Student: The target is a Lactobacillus glycosyltransferase family 2 protein.

Target sequence: MLNKVSIIVPVYKAENSIRKCIDSILTQTYREIELILVDDGSPDRSGQICDKYQSDTRVKVIHTLNKGVSHARNIGLDHATGDYITFCDSDDFYEPFFIENMVQTALRYNSDITICGYYLEEKHHFES

Starting minibinder: MEKKLFFLLRLTPENRALKYTYEDLEEIVEEGDRLMDEEGIEPDEQIIVRFDGDGEITFSRVN

Predicted complex (target, then binder):
């Protein structure tokens, strides 16, 4: 049986970034994904955009009153059914092999938590 | 330069019963980040965390 990864995305006022975020997750090389989008009472189109992605059966959308990002993350964590859990911010996105690589590391080293870091500069930084 | 941390938590029957909050996990990840900086571990390297079942937590790097 393949290991399912739950990815929790807290969503608030993210109408300009959320599509790229979701697309990067749904196109991961690792296919066994549960995507939990927690709309924290967004006043913009974020919630409507999230709803449209439910045509992919891996996507679950939860709408709550605005109580803050910490609350939204913990709601997603409470609803997660995967064998692994991770979080993604709604203004971020994953490289294509990100989940596959993290799962491979977790399996190879029998880890309970696998941690890695990236510098955001590599994304859009052009200052000198 | 701003660093972004990512983590993947494995759920086992044992740690499902502990019902971690995001804040609990963030605390562990931040400690891992501090160790990464202290040891001079490159940003693209990974740290693994093991729970020993008695409440002890160990950190090691991936070679």
């Amino acid at each position: 049986m393949l290991n399912k990864v739950s990815i929790i995305v807290p969503v608030y006022k993210a109408e300009n970034s959320i599509r790229k975020c979701i697309d990067s997750i749904l196109t991961q090389t690792y296919r066994e994904i549960e995507l939990i989008l927690v709309d924290d009472g967004s006043p913009d189109r974020s919630g409507q955009i999230c709803d449209k992605y439910q045509s992919d059966t891996r996507v679950k959308v939860i709408h709550t009153l605005n109580k803050g990002v910490s609350h939204a993350r913990n709601i997603g964590l409470d609803h997660a059914t995967g064998d692994y859990i991770t979080f993604c911010d709604s203004d971020d996105f994953y490289e294509p092999f990100f989940i596959e690589n993290m799962v491979q590391t977790a399996l190879r080293y029998n880890s309970d938590i696998t941690i890695c870091g990236y510098y955001l500069e590599e994304k859009h930084h052009f200052e000198s | 330069m701003e660093k972004k941390l990512f983590f993947l938590l494995r759920l086992t029957p044992e740690n499902r019963a502990l019902k971690y909050t995001y804040e609990d996990l963030e605390e562990i990840v931040e400690e891992g980040d501090r160790l990464m900086d202290e040891e001079g571990i490159e940003p693209d390297e990974q740290i693994i965390v093991r729970f020993d079942g008695d409440g002890e937590i160990t950190f090691s790097r991936v070679n």

All structures and binding effects here come from computed models, not measurements.

Does the binder swap E42D favour or disfavour binding?

Tutor: It is predicted to do neither. Position 42 lies in a binder loop, and neither glutamate nor the shorter aspartate keeps up a contact with the target. The starting design remains the current lead.

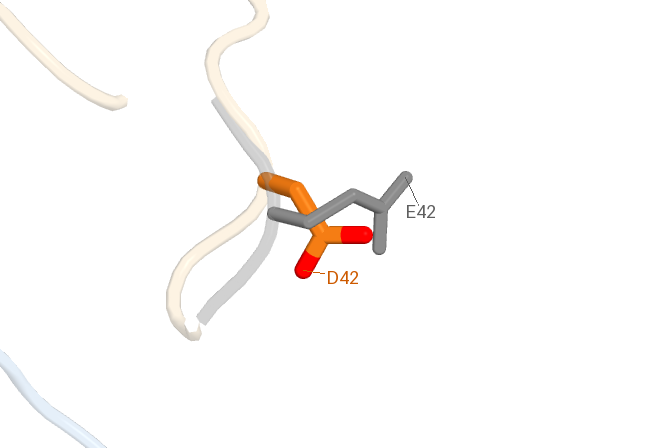
E42D, with the old side chain gray and the new one orange; target residues, blue in other close-ups, are too distant to be drawn. In every panel, a dashed line is a polar contact in that particular model; the text goes by what most predictions agree on, which may be fewer bonds.

Student: Is the mutant with L11I and M36I likely to gain or lose affinity?

Tutor: Likely neither; predicted affinity holds, and the current lead stays. Isoleucine at loop position 11 keeps the backbone hydrogen bond to target D83 and the packing against I85, and also leans on D83. In the binder's second helix, M36I gives up a faint touch on target I115. Hydrogen bonds from binder R16 to target G82 and binder P43 to target G117 also disappear.

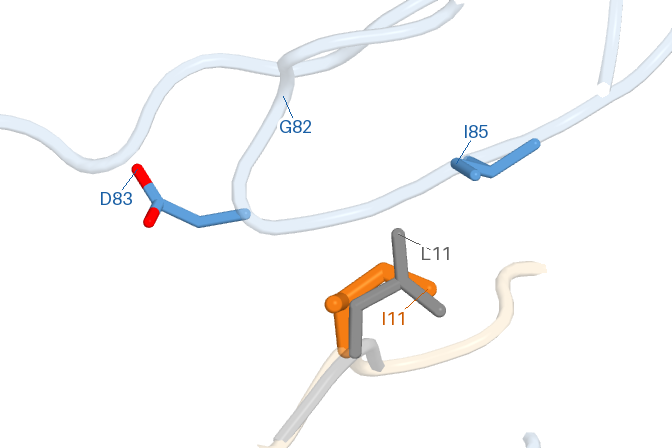
L11I beside target G82, D83 and I85.

Student: In which direction do Y20L and P43V shift affinity?

Tutor: Upward in the predictions, so this mutant becomes the current lead. Loop position 20 only grazes target L77 with either side chain. In another loop, P43 has a backbone hydrogen bond to target G117 and rests against Y119, whereas valine reaches target Y118, Y119 and F126. Binder D44 takes over the bond to G117 and binder I41 meets target I115, though binder R10 loses contacts with target N110 and S111. A nonpolar side chain among aromatic rings plausibly helps, but neither swap is tested alone.

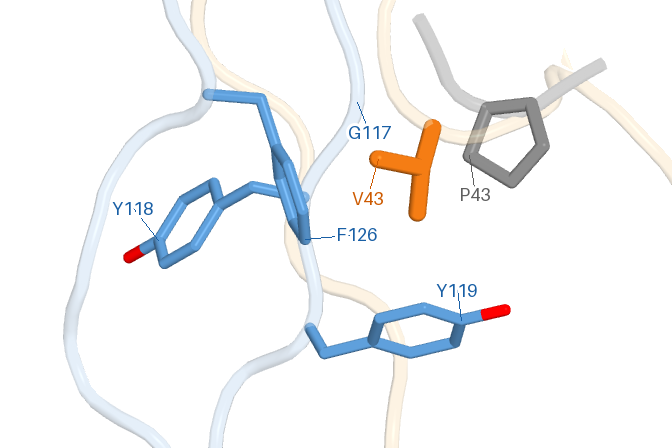
P43V with target G117, Y118, Y119 and F126.

Student: Does Q46S disrupt association with the target?

Tutor: No, modelled association is about the same, and the current lead stands. The loop glutamine hydrogen-bonds to target T105 and packs against T105 and C116, which the short serine hardly reaches. Binder I47 gains contact with target I115, while binder V43 leaves target Y118 and binder D44 loses its bond to target G117. The glutamine's hydrogen bond appears dispensable.

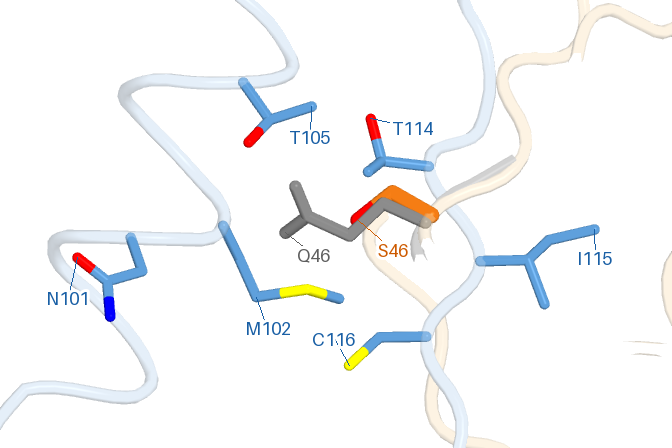
Q46S near target T105, I115 and C116.

Student: Do E2F, K3N and I48T together affect binding?

Tutor: They seem to: predicted binding weakens greatly, so they are discarded. Near the binder's N-terminus, E2 packs against target L120 and shares a backbone hydrogen bond with it, whereas phenylalanine merely brushes it. In the first strand, K3N loses light contact with target Y118 and Y119. In the second strand, threonine 48 still meets target Y109 and S111, with less nonpolar surface. Binder M1 and K4 also lose packing, suggesting a loosened N-terminus, but no single swap can be blamed.

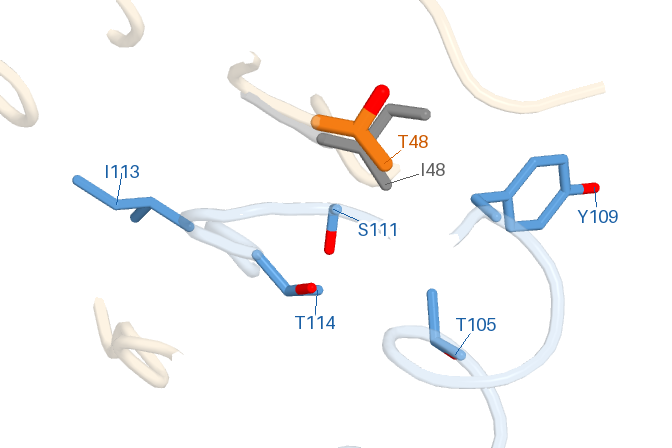
I48T near target T105, Y109 and S111.

Student: Pick the word for binding with L25F: stronger or weaker?

Tutor: Weaker, by prediction, so leucine stays. From the second helix, it lightly touches target L77, F87 and I113. Phenylalanine loses the touch on F87 and packs no more firmly on the others, while binder R10 regains contacts with target N110 and S111. The contacts don't readily explain the drop.

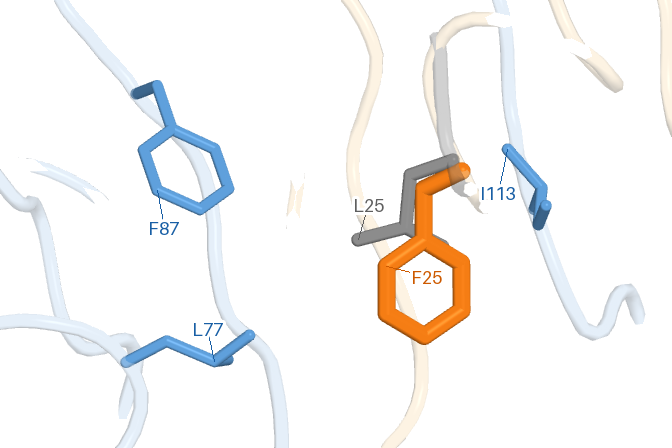
L25F with target L77, F87 and I113.

Student: Does L11M favour or disfavour binding?

Tutor: It favours binding in the model and joins the current lead. Methionine preserves this loop's backbone bond to target D83 and its packing on I85, and adds packing against D83. Isoleucine makes the same contacts without a gain, albeit alongside M36I, so methionine's reach and flexibility may simply fit better.

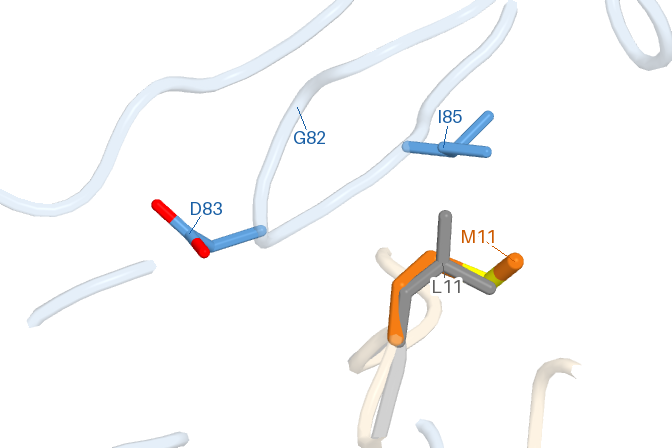
L11M beside target G82, D83 and I85.

Student: Would Y22F with R50T gain or lose affinity?

Tutor: It is expected to lose affinity, and neither swap is kept. In the second helix, phenylalanine retains tyrosine's packing against target R73 and F87 and its backbone hydrogen bond to N74. In the second strand, R50 skims target Y109, N110 and D112, but threonine skims only D112. Binder I41 also leaves target I115. Removing a positive charge near acidic D112 could matter, as could removing the tyrosine hydroxyl; this mutant cannot separate them.

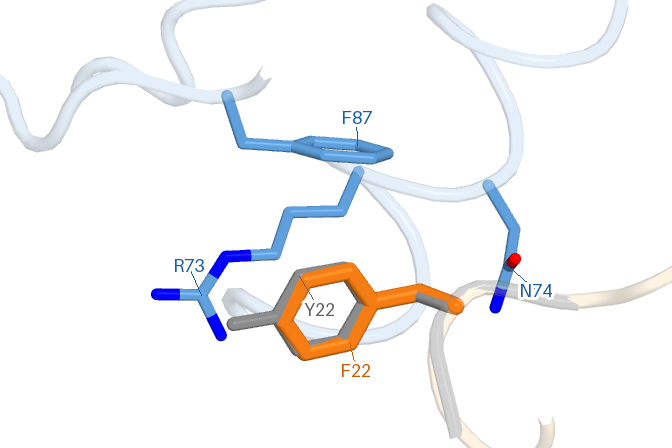
Y22F with target R73, N74 and F87.

Student: Which way does V49I move affinity?

Tutor: Downward; computed affinity drops, so valine stays. Both residues pair the second strand with the backbone of target D112 and I113 and pack against I113 and I115. However, binder I28 loses its contact with target I113. The extra carbon may crowd an already filled spot.

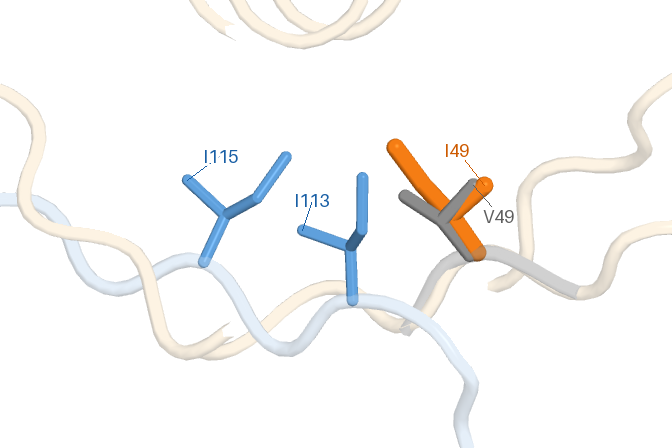
V49I against target I113 and I115.

Student: Do E2P, V43I and I47Y disrupt association?

Tutor: Yes, modelled association weakens, leaving the current lead in place. Proline 2 keeps the backbone bond to target L120 and adds packing there. Isoleucine 43 loses valine's firm contact with target Y118 and Y119. In the second strand, tyrosine 47 keeps the backbone bond to target I115 and now lies against that residue, while binder I41 and V49 lose it. Either larger side chain could be upsetting the fit.

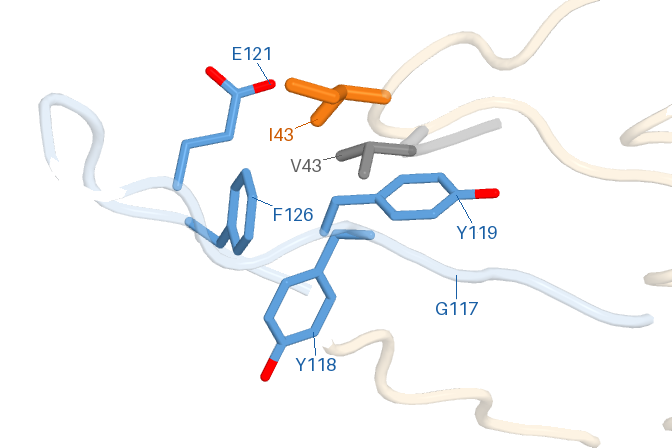
V43I near target G117, Y118, Y119 and F126.

Student: Tell me whether V49Y affects binding.

Tutor: It seems to: predicted binding is far weaker, and the swap is dropped. The backbone bonds survive, but valine's packing against target I113 and I115 is gone. Binder F7 loses those same partners, and binder E23 loses its hydrogen bond to target S70. New contacts around target G117 and Y118 don't compensate. Together with V49I, this suggests room for valine and little more.

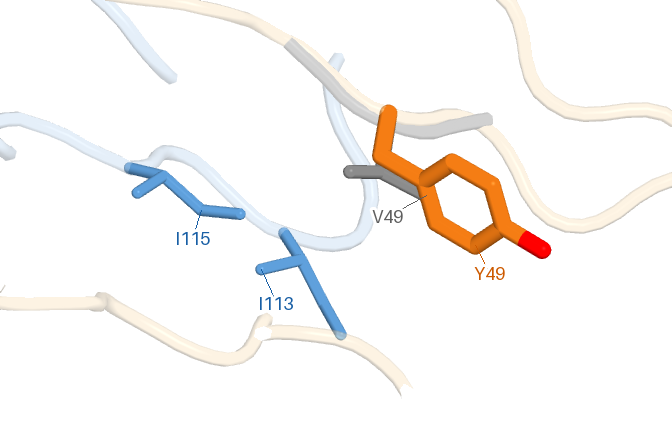
V49Y against target I113 and I115.

Student: Is binding stronger or weaker with I47F?

Tutor: Weaker in the predictions, so isoleucine is retained. Phenylalanine keeps the backbone bond to target I115 and adds packing on it, but binder I41 and V49 lose theirs, just as in the mutant containing I47Y. A ring here apparently gains its contact at its neighbours' expense.

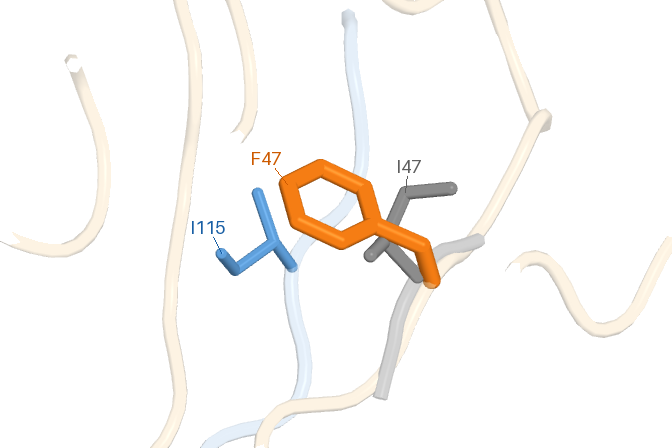
I47F beside target I115.

Student: Does L9Y favour or disfavour binding?

Tutor: Neither, as computed, and the current lead is unchanged. This first-strand position keeps its backbone bond to target I85 and its packing against I113. Tyrosine adds packing on I85, and binder M11 reaches target Y84. There seems to be space for a ring here, with no clear benefit.

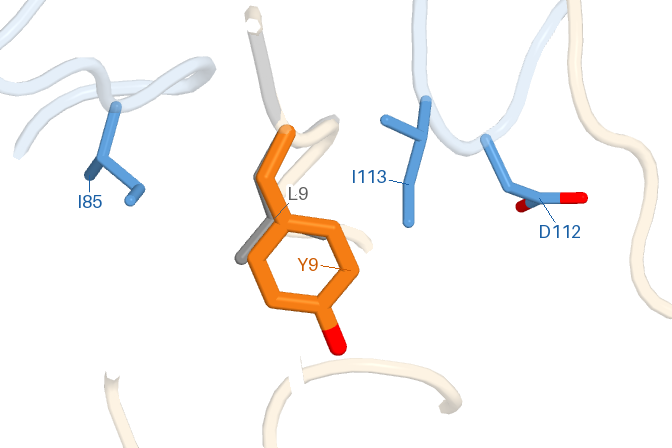
L9Y with target I85, D112 and I113.

Student: Is the mutant with F6A, V43P and F51E likely to gain or lose affinity?

Tutor: It is predicted to lose a great deal and is set aside. In the first strand, F6 nestles among target Y94, F98 and Y118, whereas alanine reaches only F98. Proline 43 makes a backbone bond to target G117 but loses Y118. In the second strand, F51E keeps its backbone hydrogen bond to target D112, loses packing against D112 and I113, and puts a negative charge near that aspartate. Stripping away aromatic packing probably hurts, though each swap's share is unknown.

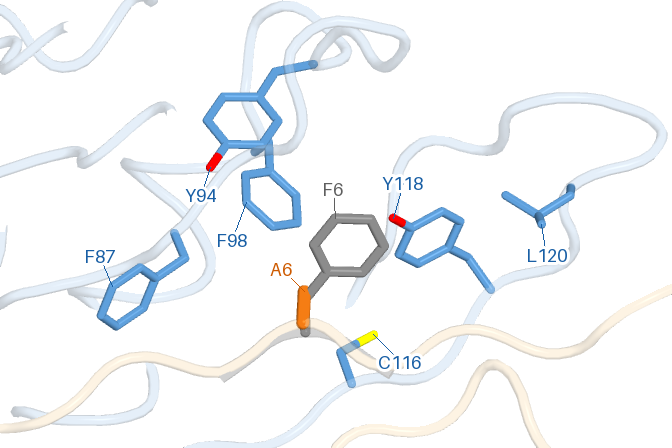
F6A among target Y94, F98, C116 and Y118.

Student: In which direction do L18K, D44S and Q46P shift affinity?

Tutor: Upward; predicted affinity rises, making this mutant the current lead. Position 18, in the first helix, has no lasting target contact before or after. In the loop, D44S gives up the backbone bond to target G117, and binder V43 takes it over. Proline 46 still rests on target T105, without glutamine's hydrogen bond or its contact with C116. Binder K4 shifts its packing from target D92 to Y118, while binder E23 and I41 lose target S70 and I115, respectively. Proline may hold the loop in a helpful shape, but the credit belongs to the swaps as a group.

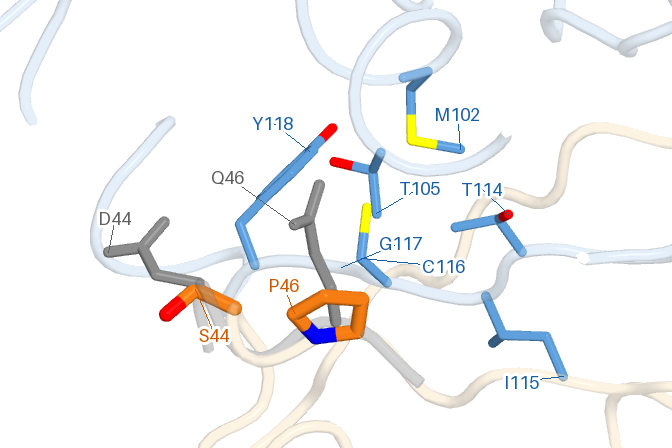
Q46P and D44S near target T105, C116 and G117.

Student: Does P46Y disrupt association?

Tutor: Yes, association is predicted to weaken, so proline stays. Tyrosine extends the packing from target T105 to M102, T114 and C116. Yet binder V43 loses its backbone bond to target G117, and binder E2 and K4 lose packing on target L120 and Y118, respectively. Loop shape may matter more here than added side-chain contact.

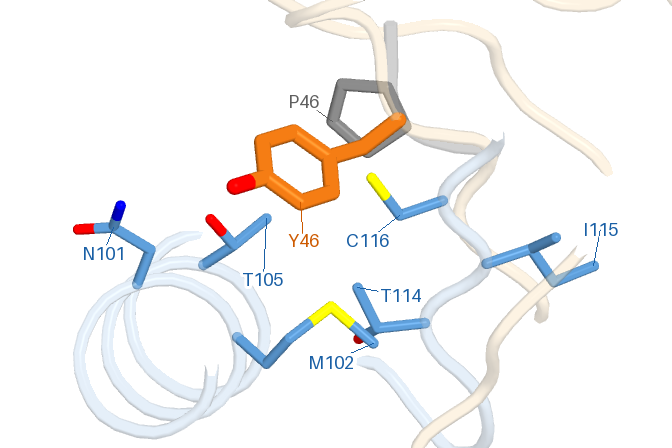
P46Y with target M102, T105, T114 and C116.

Student: Which design comes out best overall?

Tutor: The one carrying L11M, L18K, Y20L, P43V, D44S and Q46P. It is predicted to bind far better than the start, with a confidently modelled interface.

Its sequence: MEKKLFFLLRMTPENRAKKLTYEDLEEIVEEGDRLMDEEGIEVSEPIIVRFDGDGEITFSRVN

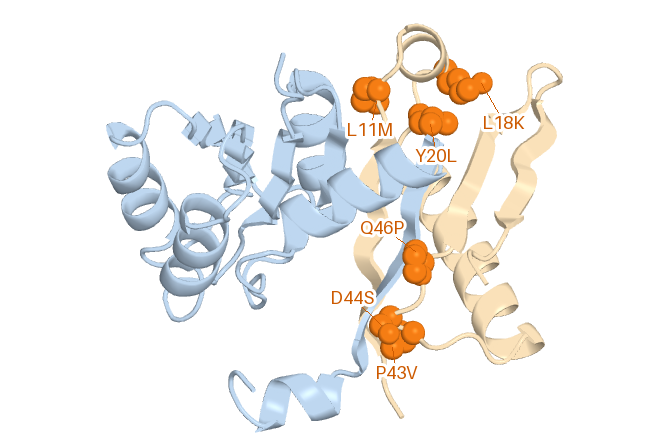
The final complex, with the target pale blue, the binder pale orange and side chains that differ from the start as orange spheres.

Student: What does this target want from a binder?

Tutor: The predictions favour strands that pair with the target's backbone and bury nonpolar side chains. The binder's first strand and flanking residues bond along target D83 to T86 and D112 to L120, and its second strand along target D112 to I115.

On that framework, they favour aromatic rings at binder 6, among target Y94, F98 and Y118, and at binder 51, against target I113, although those positions are only changed together. Target I113 and I115 are best served by valine at binder 49 and isoleucine at 47, with binder F7 alongside. Methionine suits binder 11, beside target D83 and I85. The best loop has valine at 43 and proline at 46, each arriving with other swaps. The best model also retains binder K4's salt bridges to target D89 and D92 and binder L8's packing on target M102 and V103, though neither position is varied.

The predictions argue against extra bulk at binder 25, 47 and especially 49, tyrosine at 46, and combined swaps that strip aromatic packing or loosen the N-terminus. Binder 9 and 42 tolerate the swaps tried. A larger side chain can touch more of the target and still lower predicted affinity, so check what its neighbours lose.